# Designing a nanobody against a DUF5082 protein

The helical site considered here, on a DUF5082 domain-containing protein from Peribacillus deserti, poses a mixed chemical problem. Leucines, isoleucines and methionines lie among amides and charged groups, so a binder must cover greasy surface without leaving polar atoms stripped of water and unpaired.

Target sequence: MMTNEKILELYNEFNDLKELETAQSSYISELRAEQAHIKSVMELSYSWRSGKGYEAFSEELEQYFQDFSTKIDSLQSLVGDIQNAIKDLETRIQRAMQELMNNVST

Starting nanobody: QVQLQESGGGLVQPGGSLRLSCAASGLTGNDNFMGWFRQAPGKEREFVAMIRSSDGRTDYADSVKGRFTISRDNGKNTVYLQMDSLKPEDTAVYYCAAVDVIVGRRTVLVKIPSWGQGTQVTVSS

Modelled complex:
Amino acid sequence: MMTNEKILELYNEFNDLKELETAQSSYISELRAEQAHIKSVMELSYSWRSGKGYEAFSEELEQYFQDFSTKIDSLQSLVGDIQNAIKDLETRIQRAMQELMNNVST
Amino acid sequence: QVQLQESGGGLVQPGGSLRLSCAASGLTGNDNFMGWFRQAPGKEREFVAMIRSSDGRTDYADSVKGRFTISRDNGKNTVYLQMDSLKPEDTAVYYCAAVDVIVGRRTVLVKIPSWGQGTQVTVSS
């Protein structure tokens, strides 16, 4: 049997996860803007003329872009996990209300 | 105080359809759950379907999935149960129920559930 205390816990967890989802999604949006900026610099660097120093710079920049992109992918996966947890809480709240209704005599 | 009035019950042949309505008054919370339960003679009351006001999420009992559809009139606090492909085992008194909820900052008040008086659905040859 679901109590009001348990229902409050579900609502609080839902709200906390919604706040976290929003904050993380906003952070990822900022990171994607920086990713696009890095890509622009990389594309500009391809137009530069030859030289061993230039080639080493380009390789380091490409590695930096890849590392940055991998971090974004990891954060995106975390947002997905948060979204799944939110969906589970919605289901649990619905079930709790169903149980509350079912336990009250007509 | 929440009051619920069901309508739309009746007698129908197997395979037929009915649409139940539940009009609610007195809902004052910023969220609510409305739904349908049914009780056949000599049986315990069972859950049929439920809809949440804040996001429109629906749930159904396994025995009615694919045949019944719950919906809500956004402006009138009226909930509908469309019952298609009716079977004799769907014969029951159908009750509307509602839970009114006040959601605040880190608080929740779940009001005592309210029930309608029921409407009879009979599926018979």
């Amino acid at each position: 049997m679901m109590t009001n205390e348990k229902i409050l816990e579900l609502y609080n967890e839902f709200n906390d996860l919604k706040e976290l989802e929003t904050a993380q999604s906003s952070y990822i949006s900022e990171l994607r803007a920086e990713q696009a900026h890095i890509k622009s610099v990389m594309e500009l660097s391809y137009s530069w003329r030859s030289g061993k120093g230039y080639e080493a710079f380009s390789e380091e920049l490409e590695q930096y872009f890849q590392d940055f992109s991998t971090k974004i992918d990891s954060l995106q996966s975390l947002v997905g996990d948060i979204q799944n947890a939110i969906k589970d809480l919605e289901t649990r709240i619905q079930r709790a209300m169903q149980e509350l209704m079912n336990n009250v005599s007509t | 105080q929440v009051q619920l009035q069901e309508s739309g019950g009746g007698l129908v042949q197997p395979g037929g359809s009915l649409r139940l309505s539940c009009a609610a008054s007195g809902l004052t919370g910023n969220d609510n759950f409305m739904g349908w339960f049914r009780q056949a003679p000599g049986k315990e009351r069972e859950f049929v379907a439920m809809i949440r006001s804040s996001d429109g999420r629906t749930d159904y009992a396994d025995s009615v999935k694919g045949r019944f559809t719950i919906s809500r009139d956004n402006g009138k606090n009226t909930v509908y149960l469309q019952m298609d492909s009716l079977k004799p085992e769907d014969t029951a008194v159908y009750y509307c129920a509602a839970v009114d909820v006040i959601v605040g900052r880190r608080t929740v008040l779940v009001k005592i559930p309210s029930w309608g008086q029921g409407t009879q659905v009979t599926v018979s040859s």

Mutations are made to the baseline, the best design so far, and concern the nanobody's three binding loops, CDR1 to CDR3. Residues belong to the nanobody unless marked as the target's. All structures and outcomes are computational predictions, not assay results.

1. R57L changes a CDR2 arginine that rests against target E90, T91 and Q94 and hydrogen-bonds to the threonine. The variant is predicted to be about as good a binder as the baseline, which stays. Leucine loses target T91 but keeps the other contacts, including a backbone hydrogen bond to target Q94. New contacts may compensate: D59 forms a salt bridge with target R95, and V108 reaches target I7.

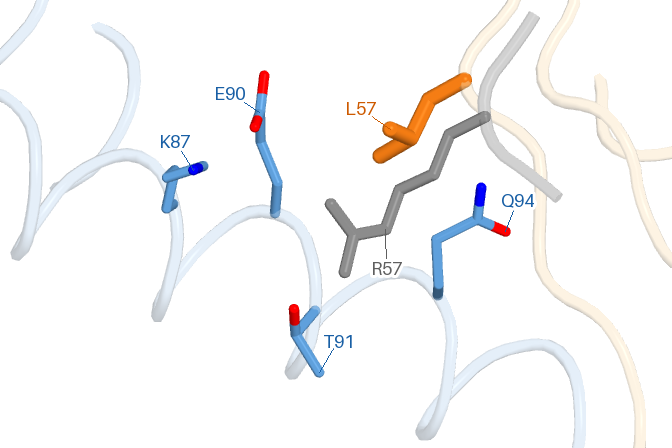
R57L, with the old side chain in gray, the new one in orange, and target K87, E90, T91 and Q94 in blue. Dashes in these pictures mark polar contacts in a single prediction; the text follows the consensus of the predictions, so the two can differ.

2. V99F enlarges a CDR3 valine nestled against target L100 and M101. Predicted binding worsens sharply, and the mutation is dropped. No reliable binding arrangement emerges, perhaps because a phenyl ring cannot fit the space that valine fills.

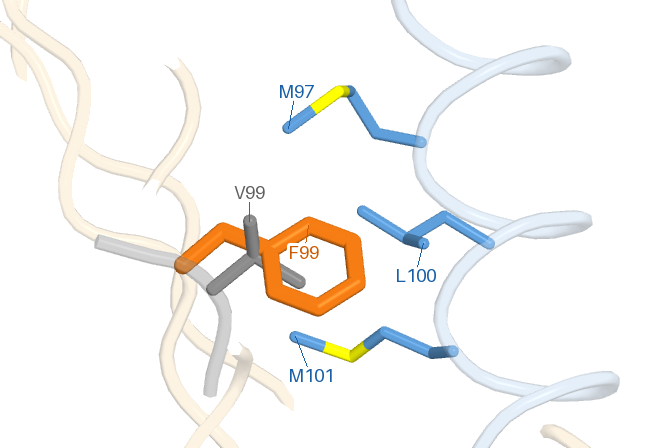
V99F beside target M97, L100 and M101.

3. D31Y/R57P replaces the CDR1 aspartate that hydrogen-bonds to target Y11 and the arginine lying along target E90, T91 and Q94. Relative to the baseline, the pair makes the modelled interaction much weaker. The nanobody cannot be placed with confidence. A lost hydrogen bond or proline's restriction of the backbone could be responsible.

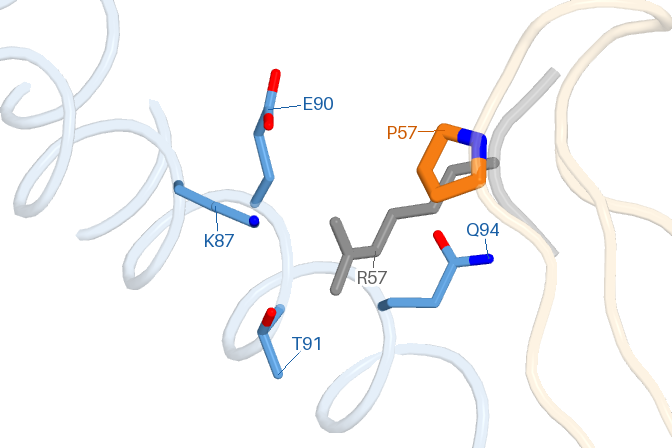
R57P near target K87, E90, T91 and Q94, with the variant laid onto the earlier design's pose.

4. D31K/V99F reverses the charge on the partner of target Y11 and puts phenylalanine in place of the valine touching target L100 and M101. The variant is predicted to perform far worse than the baseline. Its contacts are uncertain, and since V99F alone already fares badly, this says little about the lysine.

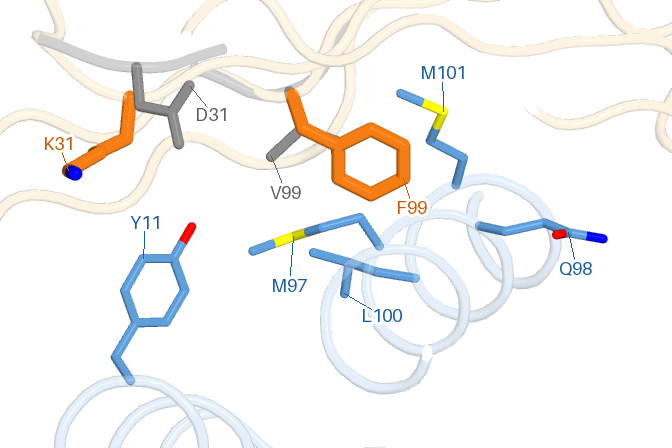
D31K/V99F laid onto the earlier design's pose, with target Y11, M97, L100 and M101.

5. D59P/V108I alters a CDR2 aspartate against target Q94 and a CDR3 valine against target L8 and Y11. The variant is predicted to be a far worse binder than the baseline, with no dependable pose. Proline may distort CDR2, as it lacks a backbone NH, but the two mutations are not separated here.

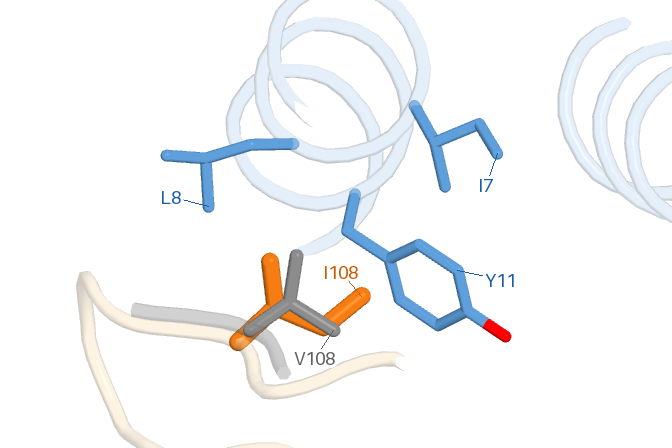
V108I beside target I7, L8 and Y11.

6. R106K exchanges a CDR3 arginine that leans on target N12 and forms a salt bridge with target D16. Computed binding worsens, so arginine stays. Lysine keeps the charge but only grazes target L8, N12 and D16, suggesting that arginine's longer reach and broad guanidinium group matter in this arrangement.

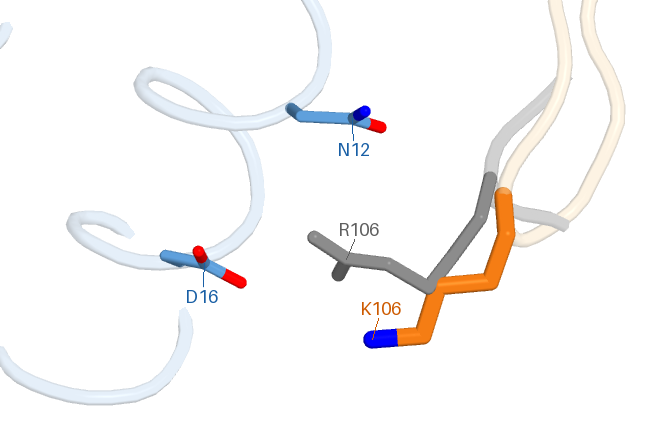
R106K beside target N12 and D16.

7. D31L swaps the aspartate bonded to target Y11 for a nonpolar residue of similar shape. The mutation makes the predicted interaction much weaker than the baseline's. No trustworthy pose remains to inspect, but leucine's side chain cannot accept a hydrogen bond, so this single change points to a need for polarity here.

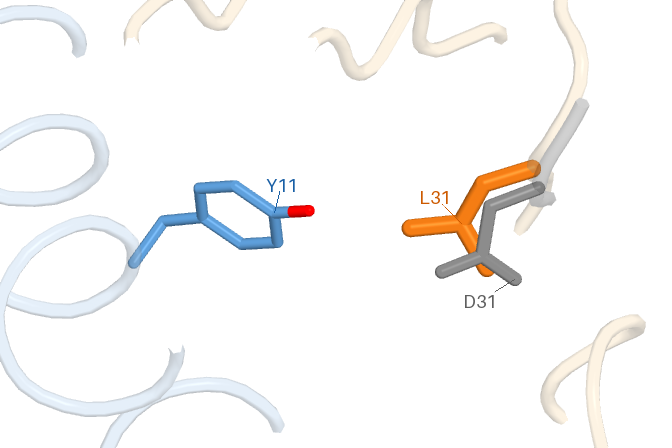
D31L beside target Y11.

8. F33L/V99K changes the CDR1 ring that covers target I93, Q94 and M97, along with the valine against target L100 and M101. The variant is expected to perform far worse than the baseline, and its placement is unresolved. Burying lysine among nonpolar groups is probably costly, and removing the ring may leave a gap.

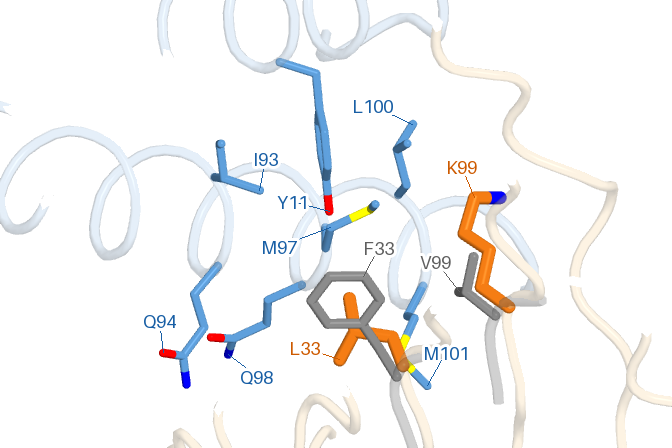
F33L/V99K among target I93, Q94, M97, L100 and M101.

9. D55S removes a CDR2 negative charge that sits close to another, target E90. The variant is predicted to be a better binder than the baseline and takes its place. Serine hydrogen-bonds to that glutamate, while V108 gains contact with target I7. The likely benefit is that a small neutral donor turns repulsion into attraction.

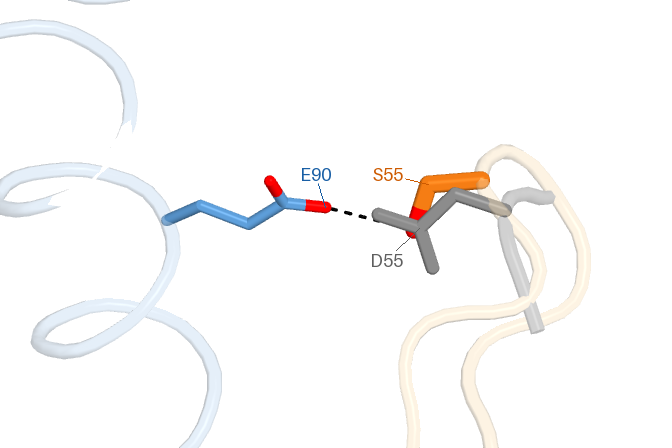
D55S beside target E90.

10. F33N/V108K puts polar residues in place of the ring on target I93, Q94 and M97 and the valine on target I7, L8 and Y11. Modelled binding worsens greatly against the D55S baseline. No convincing complex forms, plausibly because two hydrophobic patches lose their nonpolar partners at once.

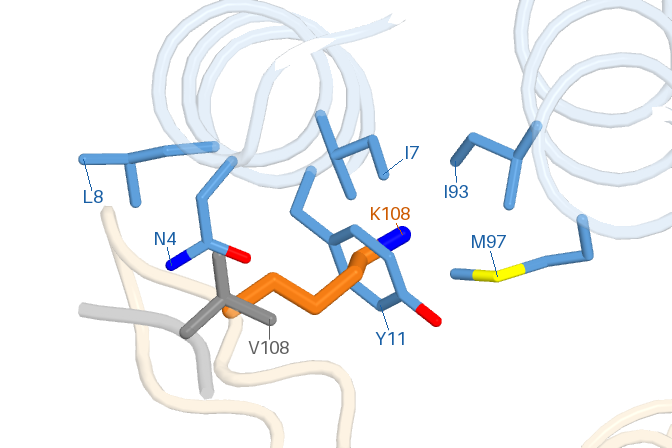
V108K near target I7, L8 and Y11, with the variant laid onto the earlier design's pose.

11. M50N shortens a CDR2 methionine spanning target Q94, Q98 and M101. The predicted interaction is neither clearly stronger nor weaker, and the baseline keeps methionine. Asparagine retains only target Q94, now with a hydrogen bond. Meanwhile D59 loses its own bond to that glutamine, and W115 loses contact with target M101. The new bond may offset these losses, though the contacts do not fully explain the tie.

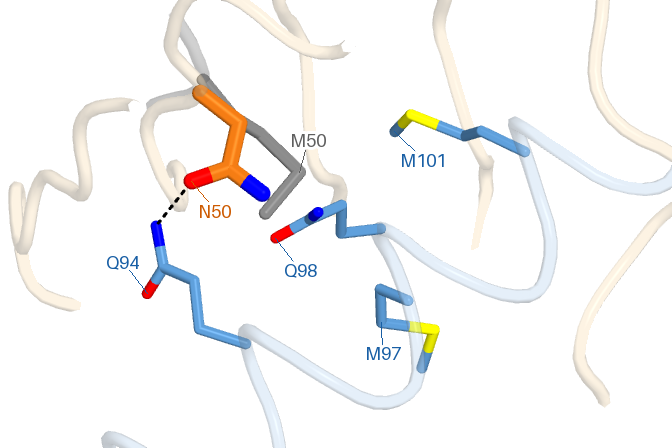
M50N beside target Q94, M97, Q98 and M101.

12. D31A/V108T trims the aspartate bonded to target Y11 and introduces a hydroxyl where valine meets target I7, L8 and Y11. The variant is computed to perform far worse than the baseline, without a credible pose. Either the missing hydrogen bond or the added polarity at a greasy contact could account for this.

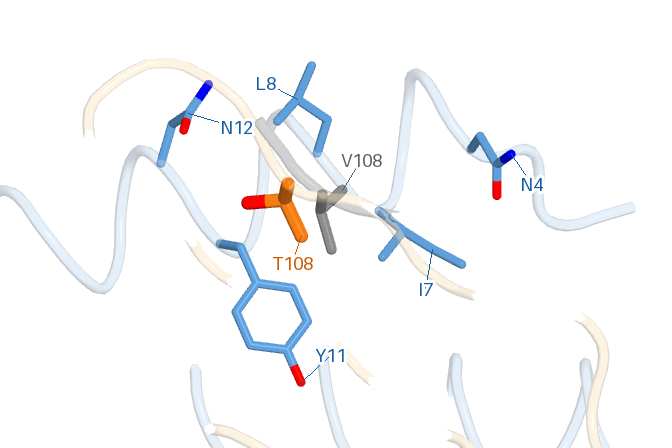
V108T among target N4, I7, L8, Y11 and N12.

13. F33S/D59Y removes the ring covering target I93, Q94 and M97 and substitutes tyrosine for the aspartate that touches and hydrogen-bonds to target Q94. The variant is predicted to be a much worse binder than the baseline. Its contacts cannot be assigned reliably. Serine probably leaves too much of the ring's space empty, though neither mutation is tested alone.

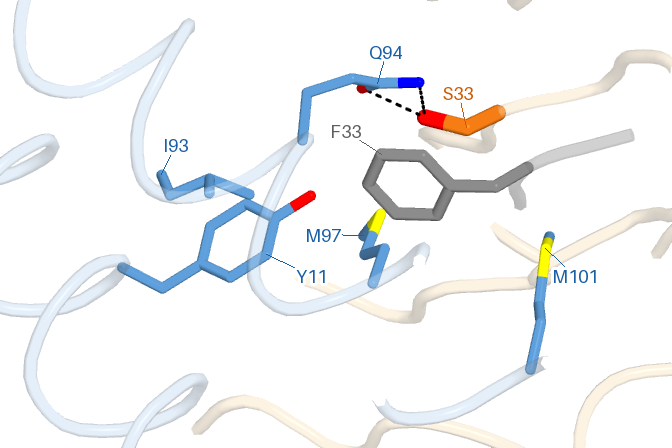
F33S near target Y11, I93, Q94, M97 and M101.

14. D59Y/V108I changes the aspartate bonded to target Q94 and adds a carbon to the valine against target I7, L8 and Y11. Predicted binding improves, and both mutations join D55S in the baseline. Y59 lies against target Q94, and I108 against target L8 and Y11. Neighbors adjust too: R57 trades packing against target T91 and Q94 for a salt bridge with target E90, F37 reaches target Q98, and V99 shifts from target L100 to M97. The gain may reflect this overall fit and cannot be assigned to either mutation. In hindsight, D59P and F33S look the likelier culprits in variants 5 and 13.

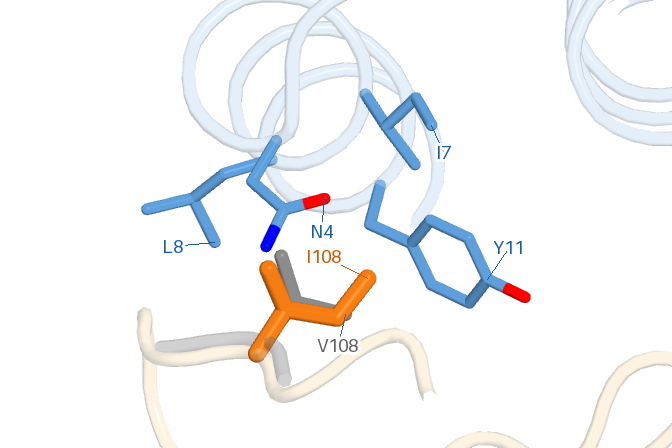
V108I beside target N4, I7, L8 and Y11.

15. I108Y places an aromatic ring where isoleucine meets target L8 and Y11. This makes the modelled interaction much weaker than the baseline's, so isoleucine stays. Tyrosine keeps both contacts and adds hydrogen bonds to target N15 and the backbone of target Y11. However, V103, R106 and V110 lose their packing against target Y11, N12 and N4, respectively. The bulky ring seems to make its own contacts at the expense of the surrounding loop.

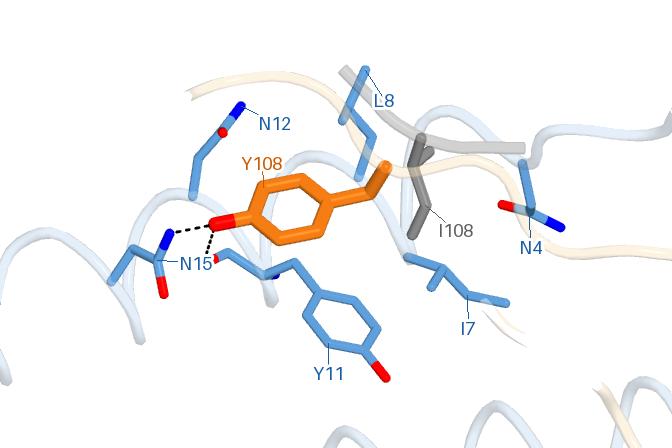
I108Y among target N4, L8, Y11, N12 and N15.

16. Y59H/R106S replaces the tyrosine against target Q94 and the arginine engaging target N12 and D16. The variant is predicted to perform worse than the baseline and is set aside. The nanobody adopts a different pose, with H59 touching target A56 and E59 and hydrogen-bonding to target E60, while S106 touches target Y27 and hydrogen-bonds to target E30. The move suggests that the pair suits the original site less well.

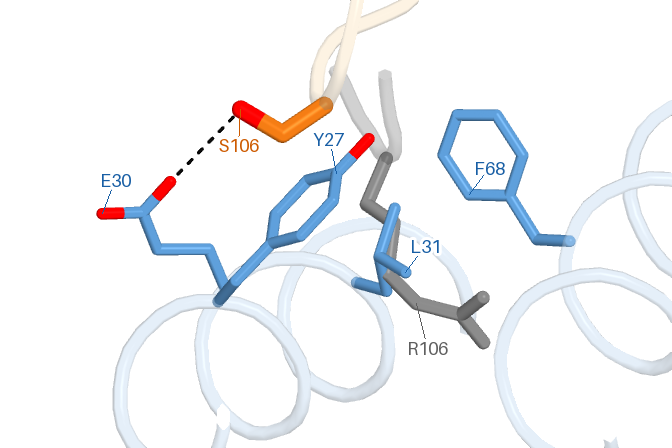
R106S near target Y27, E30, L31 and F68, with the old binder laid onto the new pose.

17. R52Q/V110I neutralizes a CDR2 arginine that only brushes target Y11, E90 and I93, and lengthens a CDR3 valine against target N4 and I7. Computed binding improves, and both mutations are kept. Q52 merely skims target Y11, while I110 retains valine's contacts and adds target M97 and L100. R57 reaches target K87, Y59 hydrogen-bonds to the backbone of target E90, and the backbone of R105 bonds to target N12. R106 loses target N12 and D16, so its salt bridge appears dispensable in this setting. Fuller packing by I110 is a plausible cause of the gain, but R52Q may contribute.

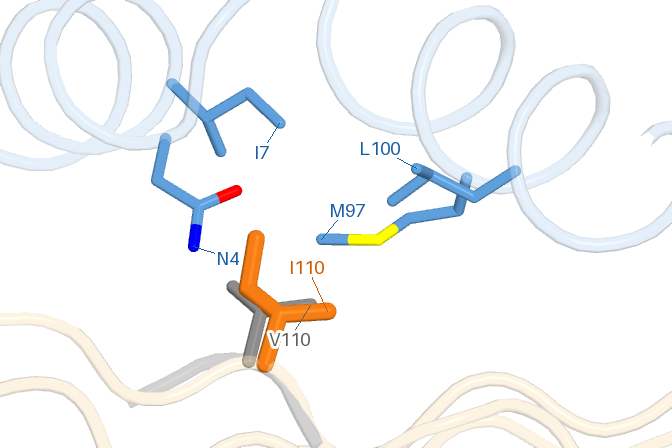
V110I among target N4, I7, M97 and L100.

The best design overall is R52Q/D55S/D59Y/V108I/V110I. It is predicted to bind far better than the starting nanobody, with moderate confidence in the modelled interface.

Final sequence: QVQLQESGGGLVQPGGSLRLSCAASGLTGNDNFMGWFRQAPGKEREFVAMIQSSSGRTYYADSVKGRFTISRDNGKNTVYLQMDSLKPEDTAVYYCAAVDVIVGRRTILIKIPSWGQGTQVTVSS

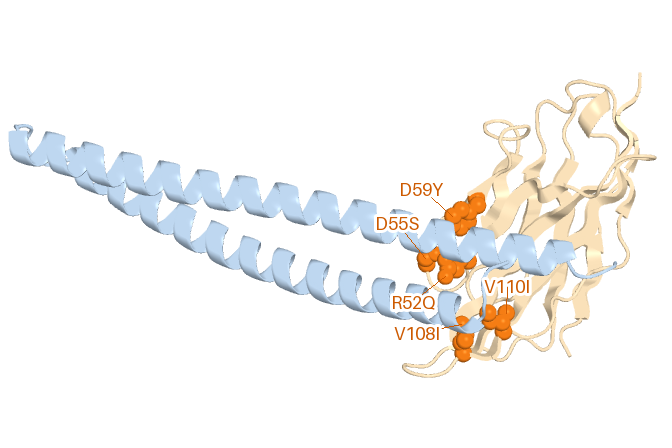
The whole final complex, with the target pale blue, the binder pale orange, and side chains that differ from the start as orange spheres.

The predictions favor a binder that covers the target's nonpolar surface with closely sized side chains. F33 covers target I93 and M97, and the compact V99 joins framework F37 and W115 around target M101. Isoleucine suits position 108, against target L8 and Y11, and position 110, where it bridges target I7 to M97 and L100, although each arrives alongside another mutation.

Around this core, the predictions favor matched polar partners: aspartate at 31 for target Y11, and a neutral donor such as serine at 55 for target E90. Tyrosine at 59 and glutamine at 52 belong to favorable pairs, and arginine is preferred to lysine at 106. Positions 50 and 57 have some latitude, tolerating asparagine and leucine, respectively.

The predictions argue against a negative charge at 55, aromatic bulk at 99 or 108, and leucine at 31. With less certainty, because the evidence comes from paired mutations, they also discourage removing the ring at 33, putting proline at 57 or 59, and placing lysine at 99 or polar side chains at 108.